The surface that the binder covers on its target, a DUF86 domain-containing protein from Pseudomonadota, is mostly helical, with nonpolar side chains lying beside a run of acidic ones. The binder is a 124-residue nanobody (VHH) that meets this surface through its loops CDR1, CDR2 and CDR3. All structures and binding outcomes described here are computed predictions, and none comes from an experiment.

Target sequence: MSTEYRIPDYLEKIRGLCLDIQAFIDGVSLEEFLDDKCIENAVAMSLIAMGEIVTVIHHKHPEFLLEHKHIPWKYMRGMRNIIAHGYFELDFEVIYETANESIPELLTQINELIDKLDK

Starting binder sequence: QVQLVESGGGLVQTGDSLRLSCAASGRTSGIQAMGWFRQAPGKERELVAAIRWLSGRTYYADFAKGRFTISRDNAKNMLYLRMSSLKPEDTAVYYCAALGPFSGSFSVEDINYWGQGTQVTVSS

Backbone model:
Amino acid sequence: MSTEYRIPDYLEKIRGLCLDIQAFIDGVSLEEFLDDKCIENAVAMSLIAMGEIVTVIHHKHPEFLLEHKHIPWKYMRGMRNIIAHGYFELDFEVIYETANESIPELLTQINELIDKLDK
Amino acid sequence: QVQLVESGGGLVQTGDSLRLSCAASGRTSGIQAMGWFRQAPGKERELVAAIRWLSGRTYYADFAKGRFTISRDNAKNMLYLRMSSLKPEDTAVYYCAALGPFSGSFSVEDINYWGQGTQVTVSS
């Protein structure tokens, strides 16, 4: 028996991944990140997982993504594809910048969206 | 969400220098990188130079190395391209471009925001 997740469940998973990424890089500089393959892979895998959730939402609830175009759903899916299909050519400075700059903004947007749906 | 406005284009002679500017406005907090692309008549749009917004790391096309310098002013949300030793083959429309959240490459299809372009014409 498979469990069918609802949109709030998917958003909670995205939120959890955002929090994980923030924890992985807390106090970690770009230079430290580029020298730590463990942290690099932890962040990259979390971004892959996030993009997969967006792909599932796209297939099951495409209208939800269209309703909230201010969230970069397309580029979240694109990031997953870049990591999964081009890992050995990956620019980990871009991965760090996504973790350091994009994730805090996304977390804010996801929290607002979760709050809106609870009403 | 982000507006990009280029300036500084014009008609110059071979060997001249020119500085392009691009002002970013709107919701600029999500900008991860900015760059300059160019498109000559009959050619595809191509990367000239790019800069990562946080680190300041720069990338240059081969034709630009040694002649062009990209820089930014994070406080003013300004991007610059200093072009020197200009040649007739540098004649093109130059576009300011920005990468937003989660964008992974400087490929044309991955650019989130484009300016309207500024014409640079280098006469022989």
């Amino acid at each position: 028996m498979s469990t069918e997740y609802r949109i709030p469940d998917y958003l909670e998973k995205i939120r959890g991944l955002c929090l994980d990424i923030q924890a992985f890089i807390d106090g970690v500089s770009l230079e430290e990140f580029l020298d730590d393959k463990c942290i690099e892979n932890a962040v990259a895998m979390s971004l892959i997982a996030m993009g997969e959730i967006v792909t599932v939402i796209h297939h099951k609830h495409p209208e939800f993504l269209l309703e909230h175009k201010h969230i970069p759903w397309k580029y979240m899916r694109g990031m997953r594809n870049i990591i999964a299909h081009g890992y050995f050519e990956l620019d980990f400075e871009v991965i760090y910048e996504t973790a350091n700059e994009s994730i805090p903004e996304l977390l804010t947007q996801i929290n607002e969206l979760i709050d809106k749906l609870d009403k | 969400q982000v507006q990009l406005v280029e300036s500084g284009g014009g008609l110059v002679q071979t060997g001249d220098s020119l500085r392009l500017s691009c002002a970013a406005s709107g919701r600029t907090s999500g900008i991860q990188a900015m760059g300059w692309f160019r498109q000559a008549p009959g050619k595809e749009r191509e990367l000239v130079a790019a800069i990562r917004w946080l680190s300041g790391r720069t990338y240059y096309a081969d034709f630009a190395k040694g002649r062009f310098t990209i820089s930014r002013d994070n406080a003013k949300n300004m991007l610059y391209l200093r072009m020197s030793s200009l040649k007739p083959e540098d004649t093109a429309v130059y576009y300011c471009a920005a990468l937003g959240p989660f964008s992974g490459s400087f490929s044309v299809e991955d650019i989130n925001y484009w300016g309207q372009g500024t014409q640079v014409t280098v006469s022989s």

Residues are numbered sequentially along each chain, not by an antibody scheme. Each candidate adds script-chosen binder substitutions to the running best, which is initially the starting design.

The first candidate carries W53S in CDR2, where Trp53 has no steady contact with the target. With W53S, predicted binding comes out about equal to that of the running best, which is kept. Ser53 finds no steady partner either, and binder Arg57 stops packing against target Glu93. The large ring appears dispensable.

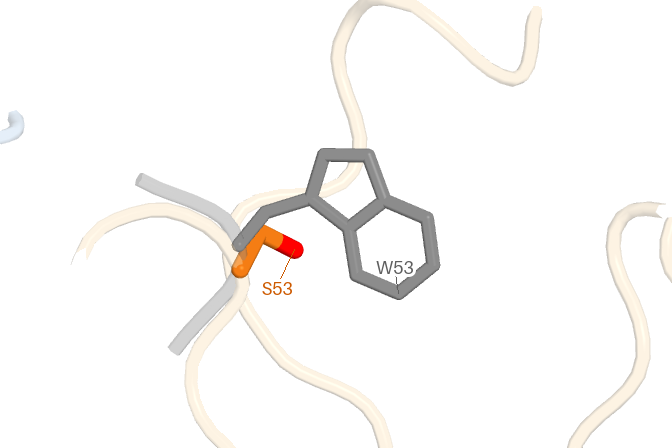
W53S, with the old side chain gray and the new one orange; target residues, blue in close-ups, are too distant to be drawn here. The close-ups each come from a single predicted structure, whose polar contacts are dashed; the text goes by what most predictions agree on, which may be fewer bonds.

In L54I/R57Y/G104S, the CDR2 residue Arg57 starts with salt bridges to target Asp91 and Glu93. Binder Leu54 grazes target Tyr96, Glu97, Asn100 and Glu101, and Gly104 in CDR3 grazes target Met79, Ile82 and Val94. The candidate is predicted to be looser than the running best and is dropped. It cannot be placed reliably on the target. Losing a positive charge beside acidic residues may contribute, but no substitution is isolated.

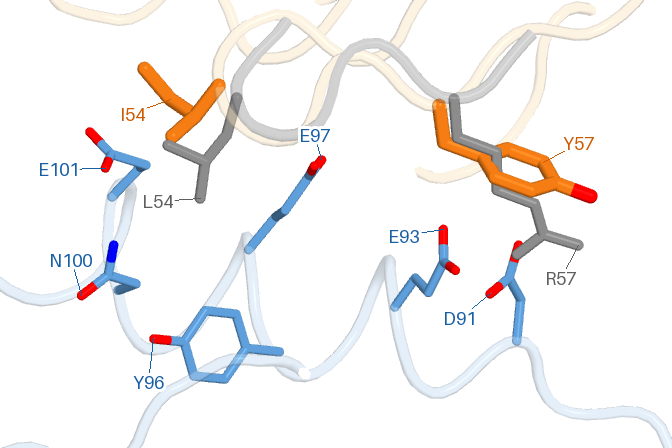
L54I and R57Y, with target Asp91, Glu93, Tyr96, Glu97, Asn100 and Glu101.

R52W/S55N/N112D replaces Arg52, which lies against target Glu97 in a salt bridge, Ser55, which hydrogen-bonds to target Glu93, and the CDR3 residue Asn112, which rests on target Tyr75. In comparison to the running best, this binder shows a large predicted loss of affinity and is discarded. Its position on the target is uncertain. Removing an arginine while adding an aspartate plausibly makes it a poorer match for an acidic surface.

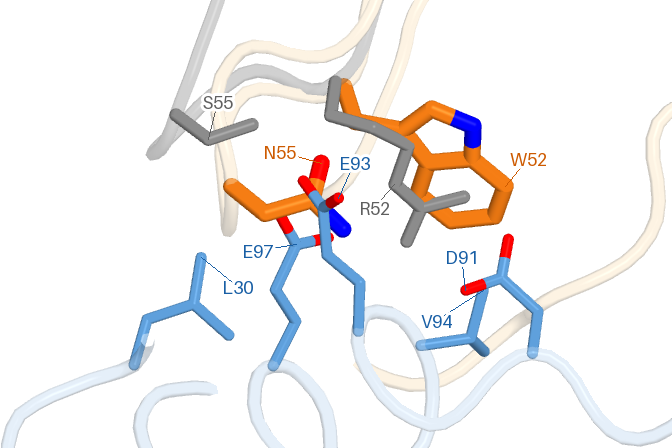
S55N and R52W laid onto the earlier design's pose, with target Leu30, Asp91, Glu93, Val94 and Glu97.

G30L/Q32R/F102Y spans CDR1 and CDR3. Binder Gly30 brushes target Glu105, and binder Gln32 hydrogen-bonds to target Ser102. Binder Phe102 bonds to the same serine through the backbone and nestles among target Met50, Pro72, Tyr75, Met76, Thr98, Ile103 and Leu106. In the modelled complex, the variant is a strongly affinity-reducing change and is rejected. No dependable structure emerges. A tyrosine hydroxyl may be costly in this largely nonpolar pocket, although the CDR1 substitutions could also be responsible.

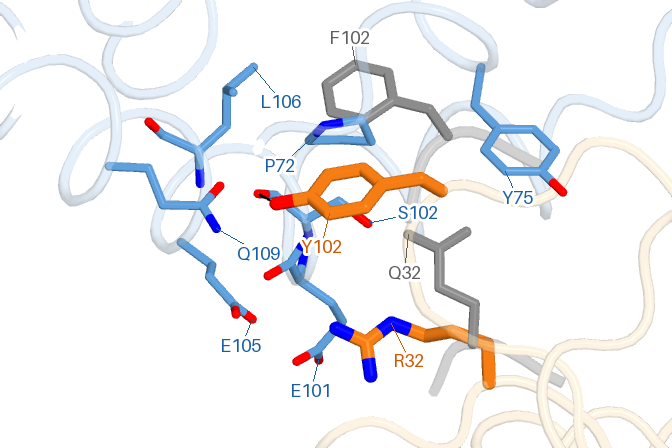
F102Y and Q32R, with target residues including Pro72, Tyr75, Ser102 and Leu106.

Q32E alone converts the CDR1 amide that bonds to target Ser102 into a carboxylate. Judged against the running best, the variant's predicted hold on the target is looser, and it is not retained. Its contacts are unresolved. With the neighbouring loops as they stand, a negative charge may be hard to accommodate near target Glu97 and Glu101.

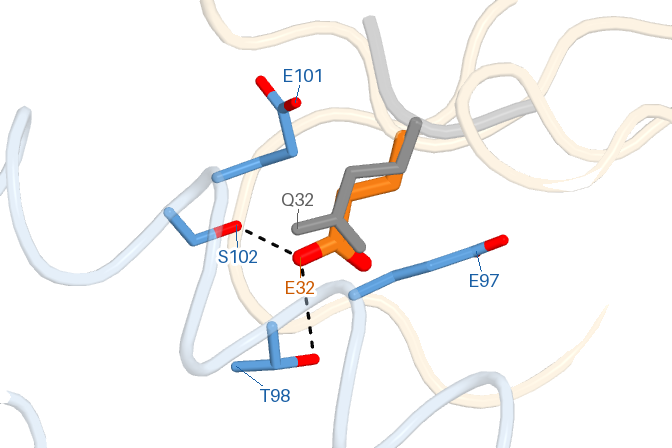
Q32E, with target Glu97, Thr98, Glu101 and Ser102.

R52K exchanges the CDR2 arginine that packs and pairs with target Glu97 for another basic residue. With R52K, computed binding comes out weaker than for the running best, so Arg52 stays. The lysine cannot be located with confidence. Because the charge is preserved, the reach and flat guanidinium surface of arginine probably matter here.

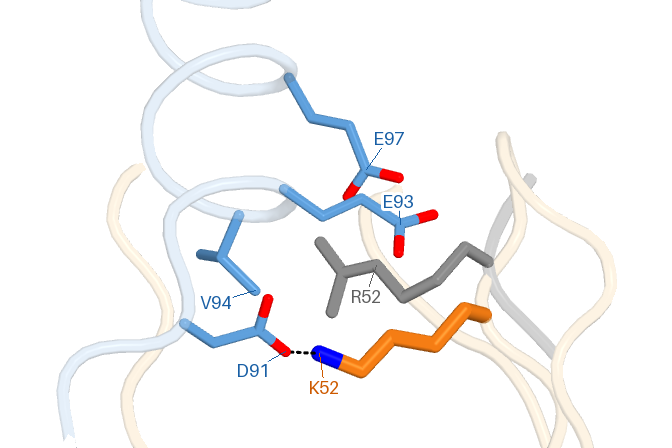
R52K, with target Asp91, Glu93, Val94 and Glu97.

S103T/D110P/N112R lies wholly in CDR3. Ser103 lightly touches target Tyr75, Met79 and Val94, binder Asp110 skims target Tyr75 and Ile82, and binder Asn112 rests on that tyrosine. The prediction flags the candidate as probably looser than the running best, and it is set aside. With no reliable complex, the contacts offer no explanation, though proline restricts the backbone and could reshape the loop.

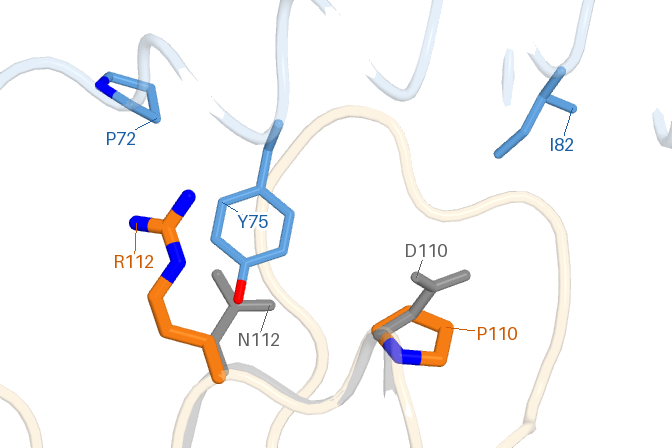
N112R and D110P laid onto the earlier design's pose, with target Pro72, Tyr75 and Ile82.

L54I/F102N/G104S changes the pocket residue Phe102 together with Leu54 and Gly104, both in glancing contact with the target. Compared with the running best, the binder shows a large loss of computed affinity and is not kept. Its placement is unsettled. A small polar amide would be a poor replacement for a phenyl ring among methionines and leucine, but the other two substitutions also appeared in an earlier losing candidate.

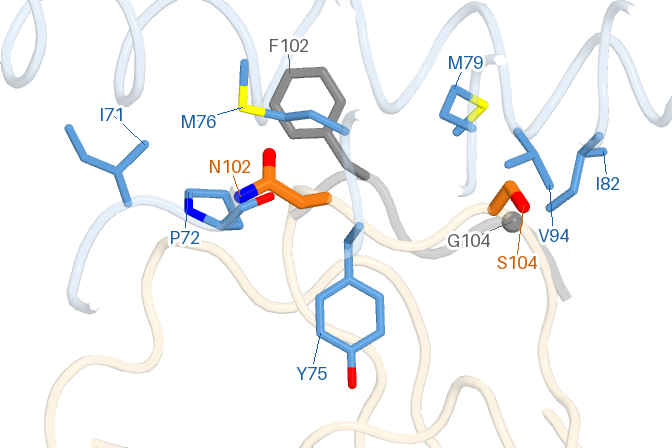
F102N and G104S laid onto the earlier design's pose, with target residues including Tyr75, Met76, Met79 and Val94.

R27W/Q32R/F102L alters Arg27 in CDR1, which forms a salt bridge with target Glu105, along with the hydrogen-bonding Gln32 and the pocket residue Phe102. For the binder in complex with the target, this is predicted to be a sharply affinity-reducing change, and the running best stands. No trustworthy arrangement is found. Leucine may underfill the pocket, but its effect cannot be separated from removal of the salt bridge or from Q32R.

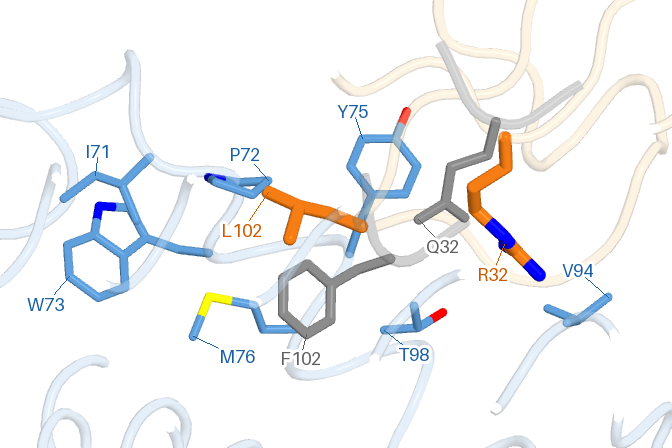
F102L and Q32R laid onto the earlier design's pose, with target residues including Pro72, Tyr75, Met76 and Thr98.

Y59E replaces a CDR2 tyrosine that hydrogen-bonds to target Asp91. Judged against the running best, the variant's modelled hold is neither firmer nor looser, and Tyr59 is retained. Glu59 makes no lasting contact, which suggests that the hydrogen bond contributes little.

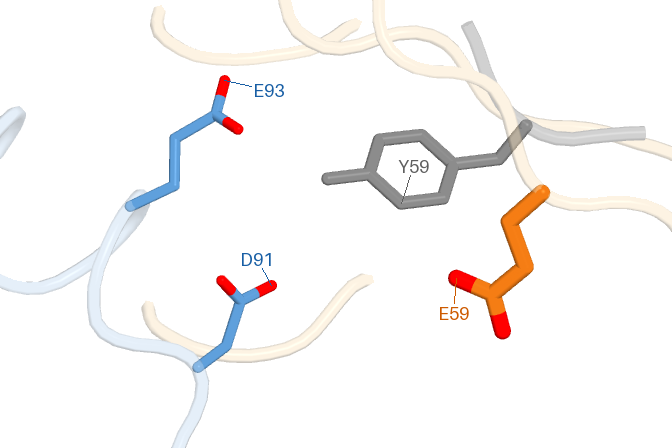
Y59E, with target Asp91 and Glu93.

S55Y replaces the CDR2 serine that hydrogen-bonds to target Glu93. With S55Y, predicted binding comes out stronger, and the candidate becomes the running best. Tyr55 lies against target Leu30, Tyr96 and Glu97 and hydrogen-bonds to target Asn100, while binder Leu54 settles onto target Glu101. The gain probably reflects closer seating of this part of CDR2 against the helical surface.

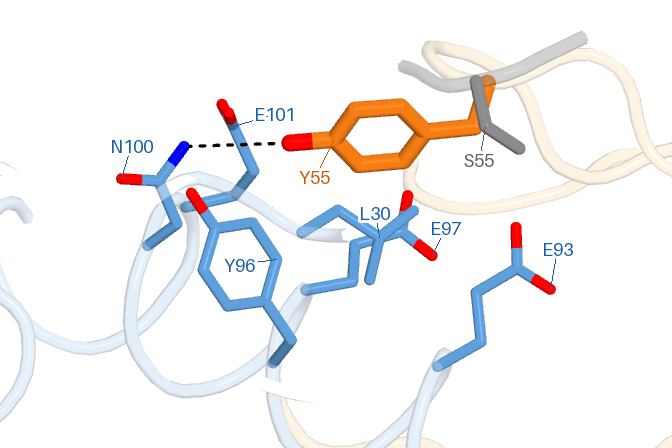
S55Y, with target Leu30, Glu93, Tyr96, Glu97, Asn100 and Glu101.

L54V/P101M/G104T changes Leu54, now resting on target Glu101, and two CDR3 residues. Pro101 only skims target Pro72, Tyr75, Ser102 and Glu105, as binder Gly104 does target Met79, Ile82 and Val94. The prediction flags the candidate as probably tighter than the running best, and all three substitutions are carried forward. Met101 packs against target Pro72, Ser102 and Glu105, Thr104 presses on the residues that glycine grazed, and Val54 keeps its predecessor's contact. Binder Tyr55 trades target Leu30 for packing and a hydrogen bond with target Glu101, and binder Tyr59 releases target Asp91. Fuller packing on both sides of binder Phe102 is a likely reason, though no single substitution can be credited.

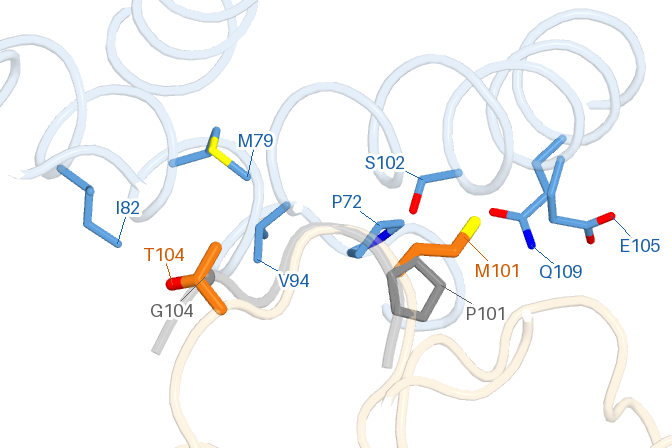
P101M and G104T, with target residues including Pro72, Met79, Ile82, Val94 and Glu105.

Q32E/W53S/Y55T spans CDR1 and CDR2. At this stage Gln32 merely brushes target Glu97, Glu101 and Ser102, and binder Trp53 has no steady partner. Binder Tyr55 lies on target Tyr96, Glu97 and Glu101, with hydrogen bonds to target Asn100 and Glu101. In comparison to the running best, the binder shows a predicted gain in affinity and takes its place.

Glu32 packs against target Glu97, Thr98 and Glu101 and hydrogen-bonds to target Thr98 and Ser102. Binder Ser53 and Thr55 make backbone hydrogen bonds with target Glu97, and Thr55 adds a side-chain bond to it and touches target Leu30. In CDR1, Arg27 gains a salt bridge to target Glu112, Ser29 meets target Glu105, and Gly30 forms a backbone hydrogen bond with target Glu101. The salt bridges from binder Arg52 to target Glu97 and binder Arg57 to target Glu93 are lost, as is the backbone bond between binder Asp110 and target Tyr75. Since Q32E alone was unfavourable and W53S neutral in the starting design, context seems decisive: smaller CDR2 side chains may let both loops approach more closely.

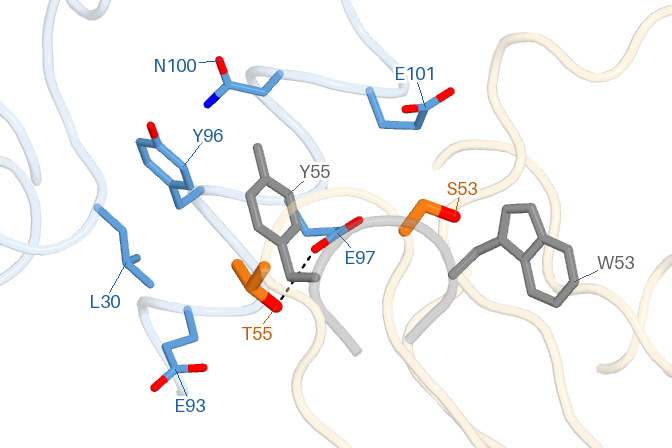
Y55T and W53S, with target Leu30, Glu93, Tyr96, Glu97, Asn100 and Glu101.

R27M/I31L/F102R replaces Arg27, now paired with target Glu105 and Glu112, the CDR1 residue Ile31, which grazes target Glu101, and binder Phe102 in its pocket. In the computed complex, the variant is a strongly affinity-reducing change and is discarded. Its binding geometry is undetermined. Burying a charge among nonpolar residues is a probable cost, and removing the Arg27 salt bridges may add to it.

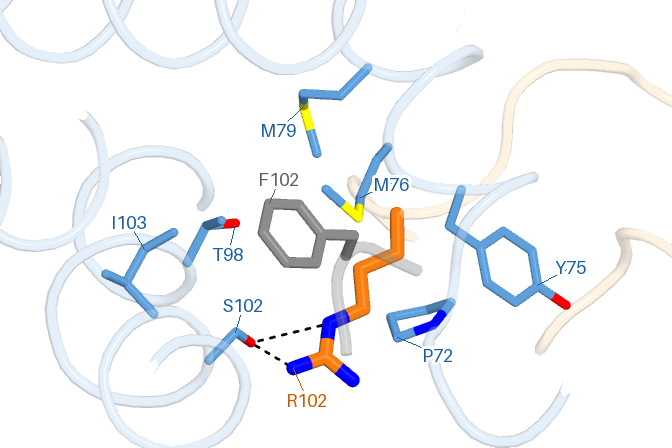
F102R, with target Pro72, Tyr75, Met76, Met79, Thr98, Ser102 and Ile103.

G30N adds a side chain to the CDR1 glycine that has a backbone bond with target Glu101. Judged against the running best, the variant's predicted hold is far looser, so Gly30 stays. Asn30 bonds to target Gln109 instead. Binder Arg27 loses target Glu112, and binder Glu32 and Arg52 stop packing against target Thr98 and Val94, respectively. New interactions of binder Ser29 with target Glu105 and binder Arg57 with target Glu93 apparently do not compensate. The loop may need the small size or backbone freedom of glycine.

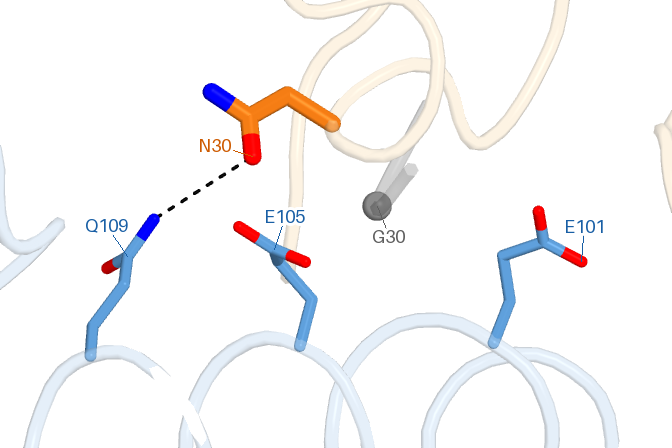
G30N, with target Glu101, Glu105 and Gln109.

S29N/G30R/S103R changes the same glycine, its neighbour Ser29, which rests on target Glu105, and binder Ser103, now against target Tyr75. With these substitutions, modelled binding comes out much weaker than for the running best, and they are dropped. Asn29 hydrogen-bonds to target Glu105, binder Arg30 forms a salt bridge with it, and binder Arg103 keeps the tyrosine contact. Binder Arg52 regains its bridge to target Glu97, but binder Arg27 and Glu32 lose target Glu112 and Thr98, respectively. These losses resemble those of G30N, suggesting that new ion pairs cannot offset a disturbed CDR1.

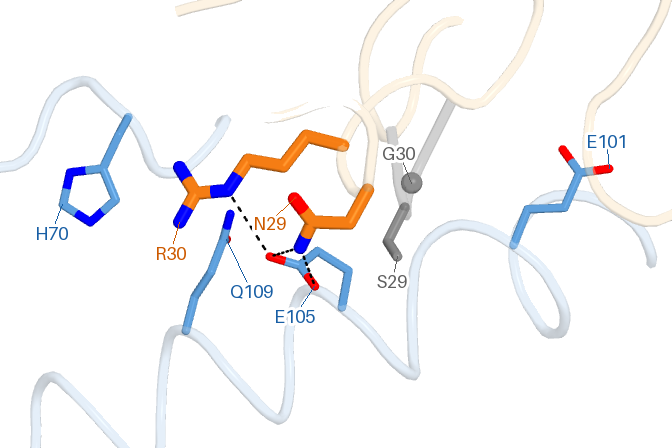
G30R and S29N, with target His70, Glu101, Glu105 and Gln109.

I31L moves the branch point of a CDR1 side chain that scarcely reaches target Glu101. The prediction flags it as probably indistinguishable from the running best, which is kept. Leu31 is just as peripheral. Binder Ser53 replaces Glu32 in packing against target Glu101, binder Arg57 regains its bridge to target Glu93, and binder Thr104 leaves target Met79 and Ile82. These shifts may roughly cancel.

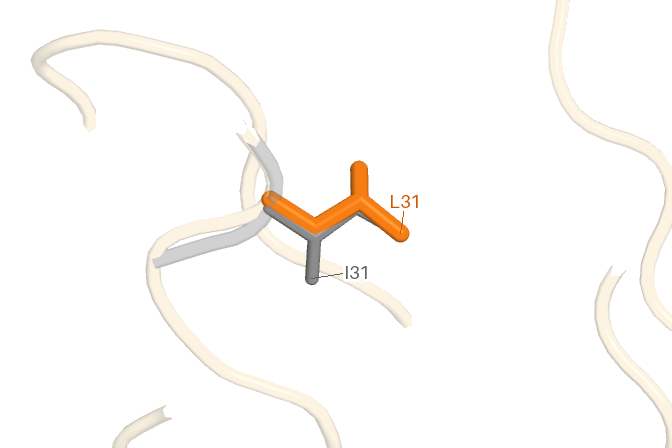
I31L, with no target residue near enough to be drawn.

I31L/A33G/T104N combines that substitution with changes at Ala33, a CDR1 residue without steady target contact, and Thr104, which lies on target Met79, Ile82 and Val94. For the modelled complex, the variant is an affinity-neutral change and is not adopted. Leu31 remains marginal, Gly33 has no steady partner, and Asn104 packs only against target Ile82. Binder Ser103 leaves target Tyr75, while binder Glu32, Ser53 and Arg57 shift as with I31L alone. This stretch of CDR3 seems to tolerate some loss of packing.

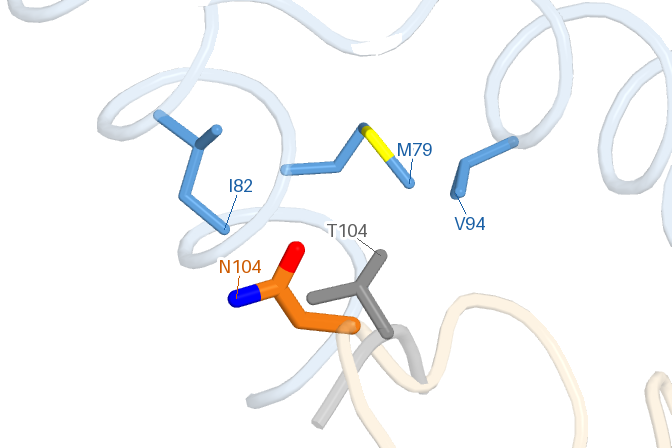
T104N, with target Met79, Ile82 and Val94.

The best design overall is the one reached with Q32E/W53S/Y55T. It differs from the start by Q32E/W53S/L54V/S55T/P101M/G104T, has a confidently modelled interface, and is predicted to bind far more strongly than the starting design.

Final binder sequence: QVQLVESGGGLVQTGDSLRLSCAASGRTSGIEAMGWFRQAPGKERELVAAIRSVTGRTYYADFAKGRFTISRDNAKNMLYLRMSSLKPEDTAVYYCAALGMFSTSFSVEDINYWGQGTQVTVSS

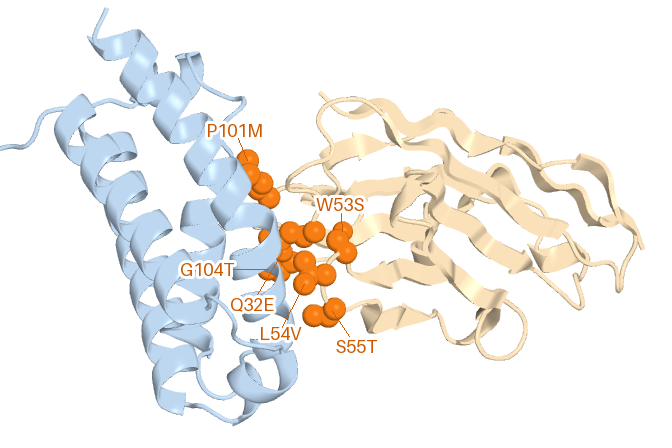
The final complex, with the target pale blue, the binder pale orange and the side chains that differ from the start as orange spheres.

The predictions favor a binder anchored by phenylalanine at position 102, in the pocket lined by target Met50, Tyr75, Met76, Met79, Thr98, Ser102, Ile103 and Leu106. Binder Met101 and Thr104, gained together with Val54, extend the packing on either side. In CDR2 they favor compact side chains at 53 to 55 that allow backbone hydrogen bonds with target Glu97, flanked by binder Arg52 against target Val94 and Glu97 and binder Arg57 paired with target Asp91. In CDR1 they favor arginine at 27 facing target Glu105 and Glu112, glycine at 30, and glutamate at 32, the last only in the company of the remodelled loops. Binder positions 31, 33 and 59 appear tolerant of the substitutions tried. The predictions argue against a side chain at 30, against even lysine in place of Arg52, and against replacing Phe102: every candidate lacking it fares far worse, although each also carries other substitutions.